User: What is the target, and where does the binder sit on it?

Model: It is signal peptidase I from Katanobacteria, possibly just one domain of it. The binder, a nanobody, lies across a site made largely of loops and strands, where aromatic side chains mix with many charged ones. All structures and binding outcomes here are computed predictions, not measurements.

User: These are the sequences, each numbered sequentially, without an antibody numbering scheme.

Target: MSQIETGNLNKKTLENPETRGWVLGNFIDLSLPFHSKDVEIKWGRHKKGETKDSAYVDVPTKALAILIYGKLSIKFPEQDQDIVLEKEGDYIYNEGRLHHILNVFEDSLLITIRWPSLKA

Starting nanobody: DVQLQESGGGSVQAGGSLTLSCTASGLTSGPLLLGWYRQAPGKERELIATISRGGNTKYKDSVQGRFIITRDNTGDNTKSTVTLQMNRLKPEDTAVYYCNTGFGGDDDLTWGQGTRVTVSS

Folding the sequences together gives this model.
């Protein structure tokens, strides 16, 4: 068993598109180093023009989304908020998995962290 | 794969009623939450009613008291049917209605085509 693993998440997510960018969490095989019940992480590469409407999920998780580069917005219709992330390090923190609508204005990298990782 | 199917839409006069149905199948443990959404022309999809696994309901103010969400599980965890009874319909309720749960990891389910409701004055 290796104590150290290295690689490239762009490559990993491109080679495994079915994961939709989710690289770490409870959905990973228990025997693999990226398995965790404590946290899940998405390596979110988004292309200019992408839109996505994500449904509400009634779970008590917390979420932090961090823009690494690019420009995008996330609208929370039920909270009547429309948040633009446009500078490195801009973030959104929220509790629960809220209904939201993503609009991508420039090719972007958004890292999403949620805790705990409840769903297998 | 989980499948969602909306049905029951149609045209009705203001003050009338319609019942919408959503069947969720292919579930391994049942959905945590089923919700009804609607999208009026030119607007974003909005969440209007939810029902939890335990049967607790929640409604957007604009439909509270007029819409009733109920759920019937068929006796196993692979299938769930949710209904939305819509009473005292108004022209403002005209929209395409969708059900969804936000199942699994981020964005695992795509939205269906929905069911159209038209309320004429």

How do they meet?

Model: The nanobody's framework residues Tyr37, Arg45 and Trp111, with Leu33 in CDR1, Thr50 in CDR2 and Asn100 in CDR3, cover the target's stretch from Asp53 to Asp58. Framework Glu44 and Leu47 reach the target's Lys75 and Glu78, while CDR3 extends to its Trp22, Lys42, Lys52 and Arg97.

User: What does L33N+N100L do to the nanobody?

Model: It is predicted to weaken binding sharply. Leu33 originally rests against the target's Tyr56 and Asp58, and Asn100 against its Ala55, but the variant cannot be placed reliably. One swap removes a hydrophobic side chain and the other a polar one, and either could be responsible.

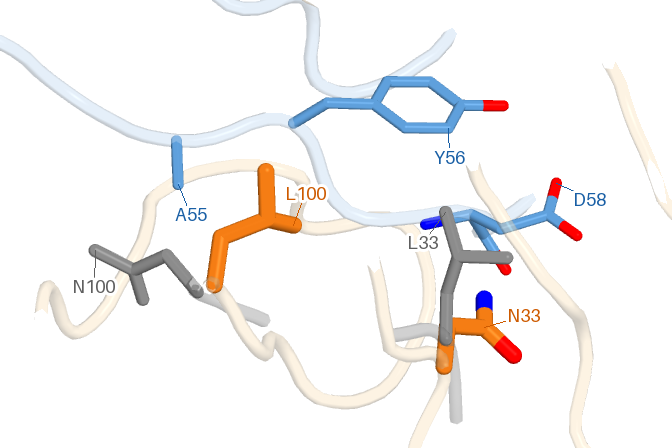
L33N+N100L overlaid on the parent's pose by target Ala55, Tyr56 and Asp58, with old side chains gray, new ones orange and target residues blue. Here and below, any dashes link polar atoms that lie close in one sampled model; the text counts only contacts that most of the models share.

User: And N100E+G104Q, both in CDR3?

Model: The modelled interface deteriorates badly, leaving no dependable pose. In the parent sequence, Asn100 meets the target's Ala55 and the Gly104 backbone hydrogen-bonds to its Arg97. A charge beside Ala55 or a less flexible loop might be to blame.

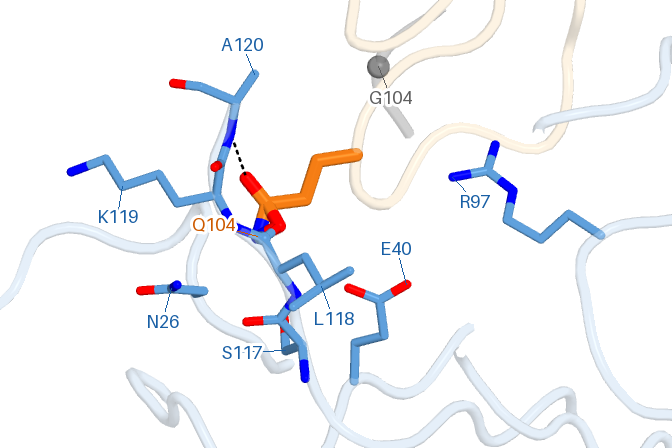
G104Q among target residues including Glu40, Arg97 and Lys119.

User: What about G102V?

Model: Predicted binding is far weaker. Gly102 in CDR3 only grazes the target's Tyr56 and Val57, yet with valine the nanobody finds no convincing placement. A branched side chain may not fit, or the loop may need a backbone shape that glycine adopts more easily.

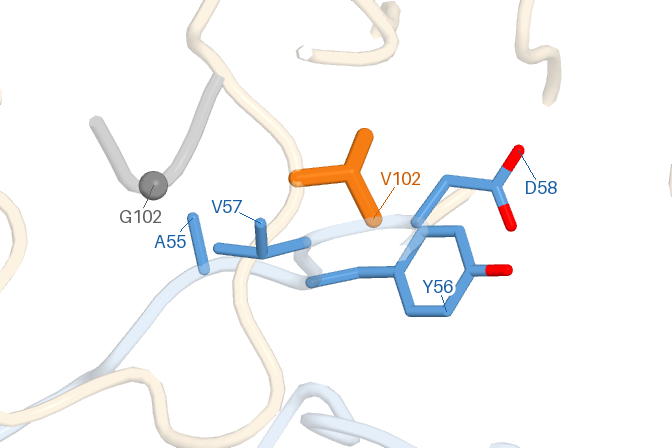
G102V overlaid on the parent's pose near target Tyr56 and Val57.

User: How does F103I fare?

Model: The modelled interface improves, and this variant becomes the parent sequence. Neither phenylalanine nor isoleucine at this CDR3 position keeps in touch with the target, so direct contacts don't explain the gain. The smaller, beta-branched residue may let the loop settle differently, since the nanobody's Asp106 and Asp108 now pair with the target's Arg20, and Asp107 with its Arg97.

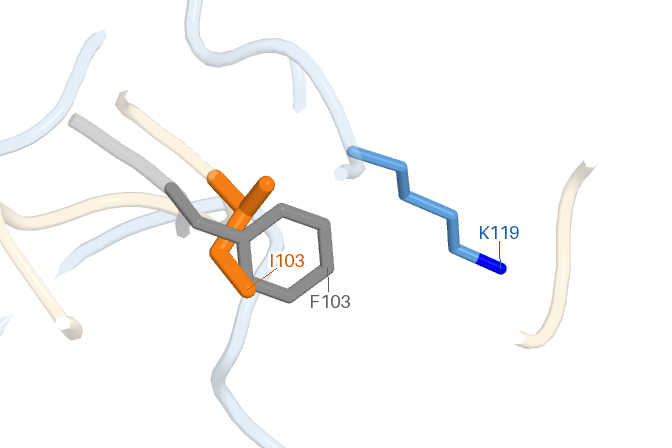
F103I with target Lys119.

User: What comes of S29L+L33R in CDR1?

Model: A large loss of predicted binding, with no trustworthy pose. Ser29 has no lasting contact in the parent sequence, whereas Leu33 lies against the target's Tyr56 and Asp58. That makes L33R the likelier cause, though this pair alone cannot show it.

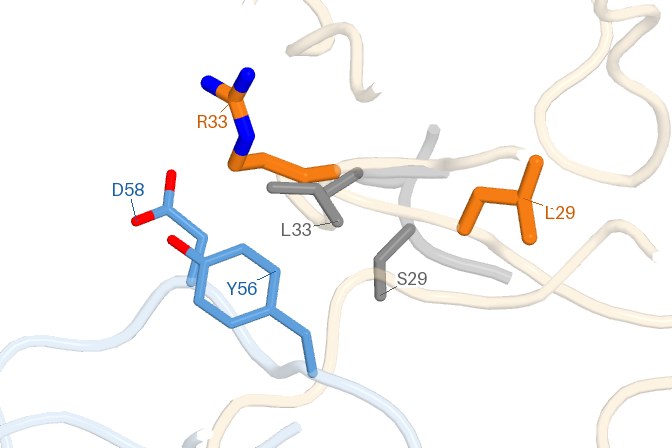
S29L+L33R overlaid on the parent's pose near target Tyr56 and Asp58.

User: What if CDR3 carries D106Y?

Model: Predicted binding is essentially unchanged, so the parent sequence stays. Asp106 has a salt bridge to the target's Arg20, a hydrogen bond to Trp22 and a backbone bond to Arg97. Tyrosine gives these up and leans on the target's Trp22 and Phe27, so aromatic packing seems to make up for the polar bonds.

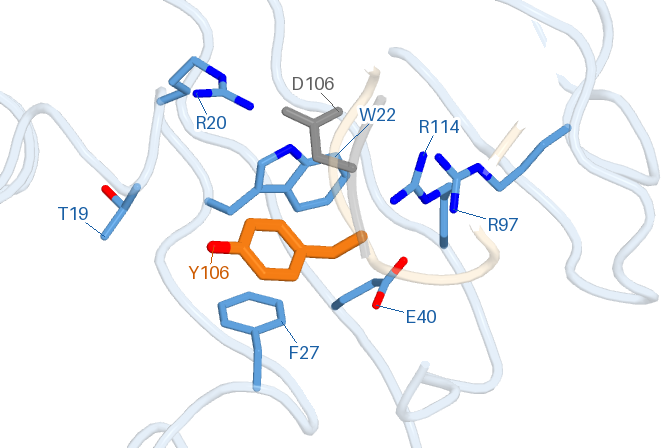
D106Y beside target Arg20, Trp22, Phe27 and Arg97.

User: And L33R by itself?

Model: The modelled interface deteriorates severely, without any help from S29L. Arginine could in principle pair with the target's Asp58, but no reliable complex emerges. Leucine's compact, nonpolar fit against the target's Tyr56 probably matters more than a nearby opposite charge.

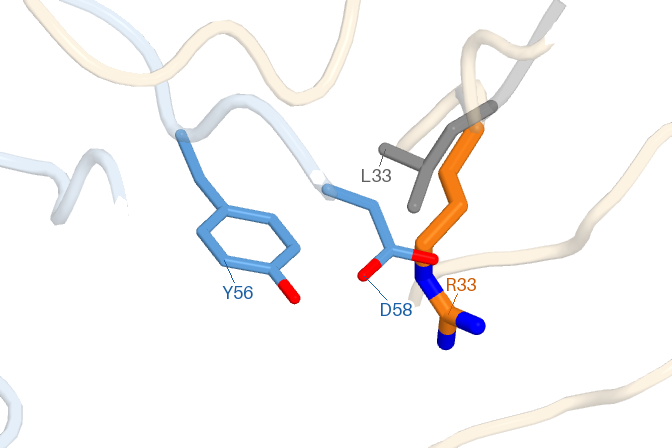
L33R overlaid on the parent's pose by target Tyr56 and Asp58.

User: What does D108F do?

Model: It is predicted to weaken binding. Asp108 in CDR3 forms a salt bridge with the target's Arg20, which phenylalanine merely brushes. The nanobody's Asp107 gains a backbone hydrogen bond to that arginine, apparently too little to replace the charge pair.

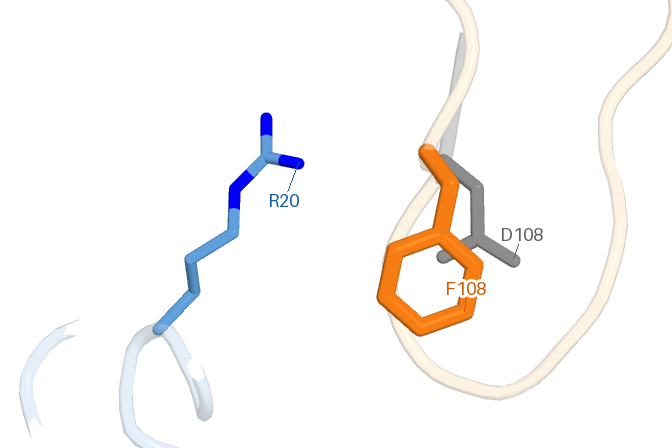
D108F next to target Arg20.

User: How about T50E+D108W?

Model: Binding is predicted to weaken greatly, and the pose becomes uncertain. Tryptophan removes the acid that pairs with the target's Arg20, while glutamate adds charge at Thr50, which in this parent sequence has no persistent contact. The drop exceeds that of D108F, but either the larger ring or the glutamate could account for that.

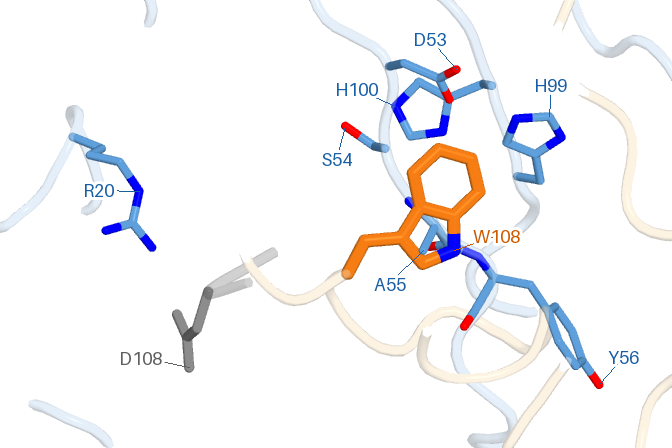
D108W overlaid on the parent's pose near target Arg20, Asp53 and Tyr56.

User: What happens with S52G+I103R?

Model: The modelled interface holds about level, and neither swap is kept. Position 52 in CDR2 stays out of regular contact as serine or glycine. Arg103 only skims the target's Val57 and Arg97, which suggests that this position is exposed enough to accept a charge.

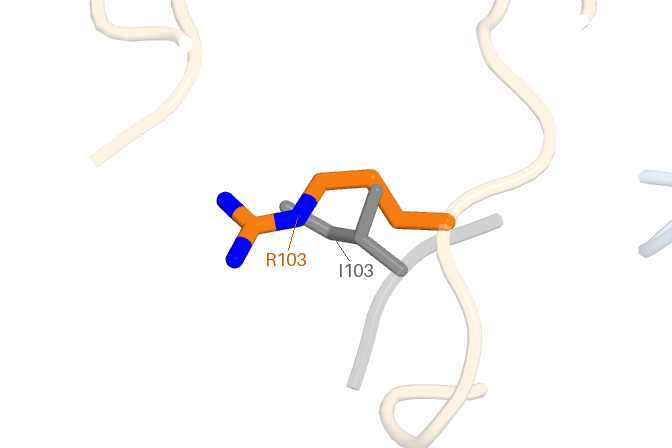
I103R, with no target residue close enough to be drawn.

User: And S52G alone?

Model: It makes no real difference to predicted binding, and the parent sequence stands. Neither residue engages the target consistently. The salt bridge to the target's Arg20 passes from the nanobody's Asp108 to Asp107, hinting that neighbouring acids can share that job.

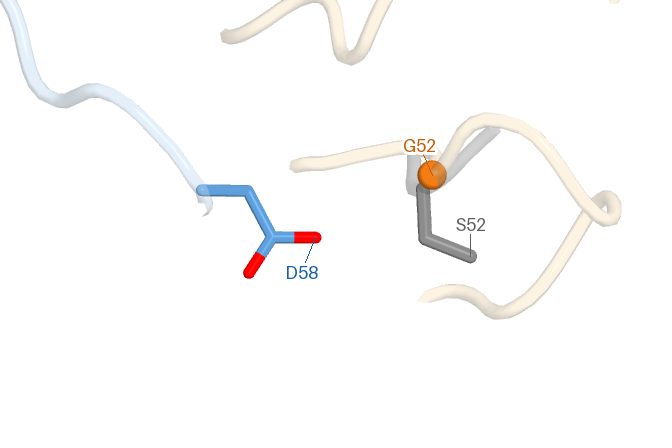
S52G near target Asp58.

User: What is the result of T50S+D107S?

Model: The modelled interface deteriorates. Position 50 has no regular partner before or after. Asp107's salt bridge with the target's Arg97 becomes a hydrogen bond from serine, and the nanobody's Asp106 loses its bridge to Arg20. Poorer charge pairing is a plausible cause, although T50S may contribute.

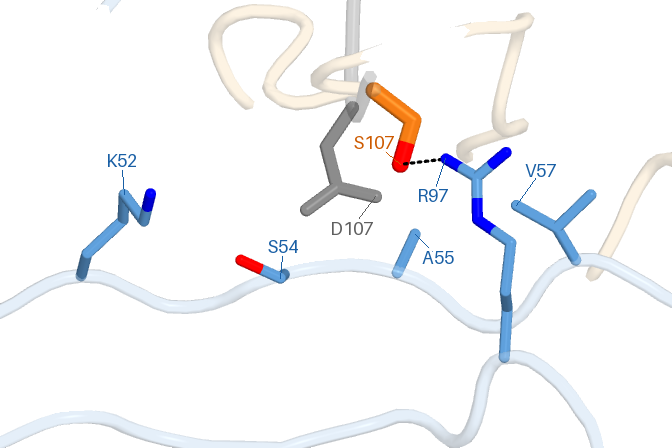
D107S among target Ser54, Ala55, Val57 and Arg97.

User: What about N100D?

Model: This swap is predicted to weaken binding drastically, with no credible placement left. Aspartate is nearly the same shape as asparagine, which sits against the target's Ala55. The likely trouble is a charge in a sheltered spot, or the loss of the amide's hydrogen-bond donor.

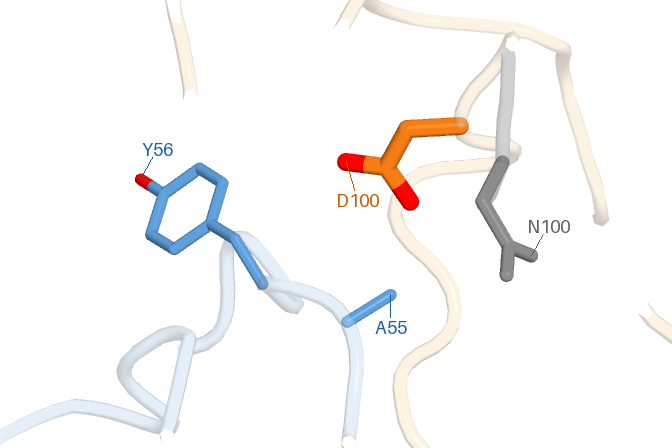
N100D overlaid on the parent's pose by target Ala55 and Tyr56.

User: How does T50Y do?

Model: Predicted binding falls steeply, and no pose is well supported. Thr50 lacks a lasting contact in the parent sequence, but it touches the target's Tyr56 in the starting design. There may be no room for a large ring so near that tyrosine.

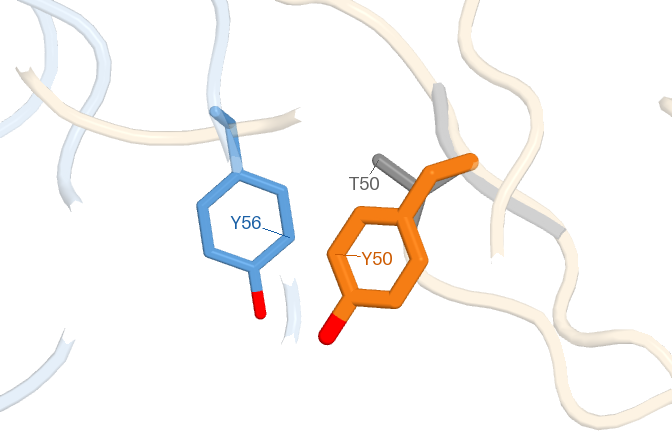
T50Y overlaid on the parent's pose beside target Tyr56.

User: And N100M?

Model: The modelled interface deteriorates heavily, with no reliable fit against the target's Ala55 or elsewhere. Methionine is neutral, so charge cannot explain every loss at this position. Together with N100D, it suggests a need for asparagine's particular combination of small size and an uncharged amide.

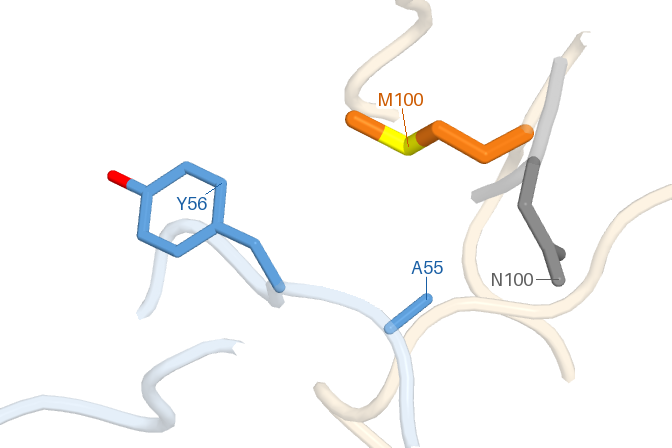
N100M overlaid on the parent's pose near target Ala55 and Tyr56.

User: What does G105L+D107E do?

Model: It is predicted to strengthen binding, and both CDR3 swaps enter the parent sequence. Gly105 hardly reaches the target's Arg97 and Arg114, whereas Leu105 bonds to both through its backbone and nestles against Trp22 and Phe27. Glu107 trades aspartate's salt bridge with Arg97 for packing along the target's Ser54, Ala55 and Val57. The nanobody's Asp106 also gains a salt bridge to Lys42, and its Leu109 meets Arg20. Covering the aromatic patch plausibly helps, but neither swap appears alone, so the credit belongs to the pair.

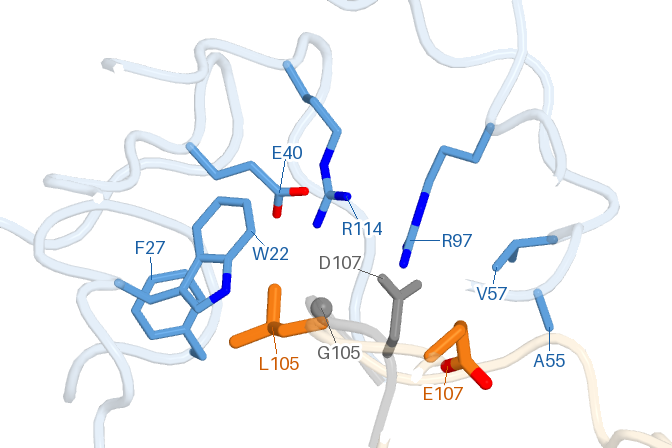
G105L+D107E with target Trp22, Phe27, Ala55, Val57, Arg97 and Arg114.

User: Which design is best overall?

Model: The one carrying F103I+G105L+D107E. Its predicted binding is far stronger than that of the starting design, though the modelled interface is only moderately confident.

Final nanobody: DVQLQESGGGSVQAGGSLTLSCTASGLTSGPLLLGWYRQAPGKERELIATISRGGNTKYKDSVQGRFIITRDNTGDNTKSTVTLQMNRLKPEDTAVYYCNTGIGLDEDLTWGQGTRVTVSS

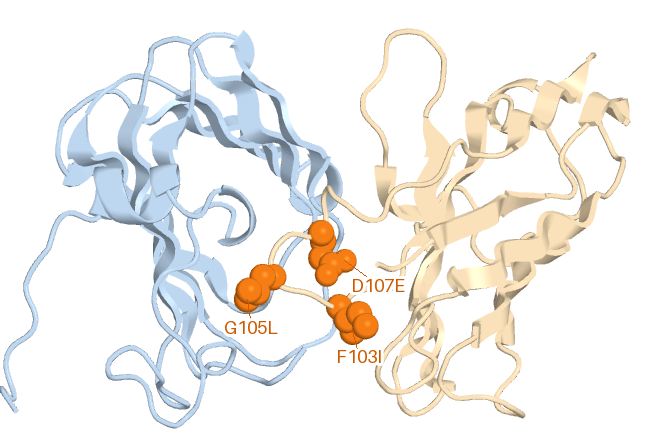
The whole final complex, with the target pale blue, the nanobody pale orange and the side chains that differ from the start as orange spheres.

User: So what does this target want from a binder?

Model: The predictions favor a close fit over the target's Ala55 and Tyr56, with the nanobody keeping leucine at 33, asparagine at 100, glycine at 102 and a small residue such as threonine at 50. Framework Tyr37, Glu44, Arg45, Leu47 and Trp111 supply packing and polar bonds in both the starting and final models, though no variant tests them.

In CDR3, they favor isoleucine over phenylalanine at 103, and leucine at 105 against the target's Trp22 and Phe27, combined with glutamate at 107 along its Ser54 to Val57. Aspartates at 106 and 108 suit the basic patch of target Arg20, Lys42 and Lys52, although 106 also tolerates tyrosine, and 52 in the nanobody tolerates glycine.

The changes to avoid are arginine at 33, valine at 102, a bulky ring at 50, an aromatic in place of Asp108, and replacing Asn100, even with the similarly shaped aspartate.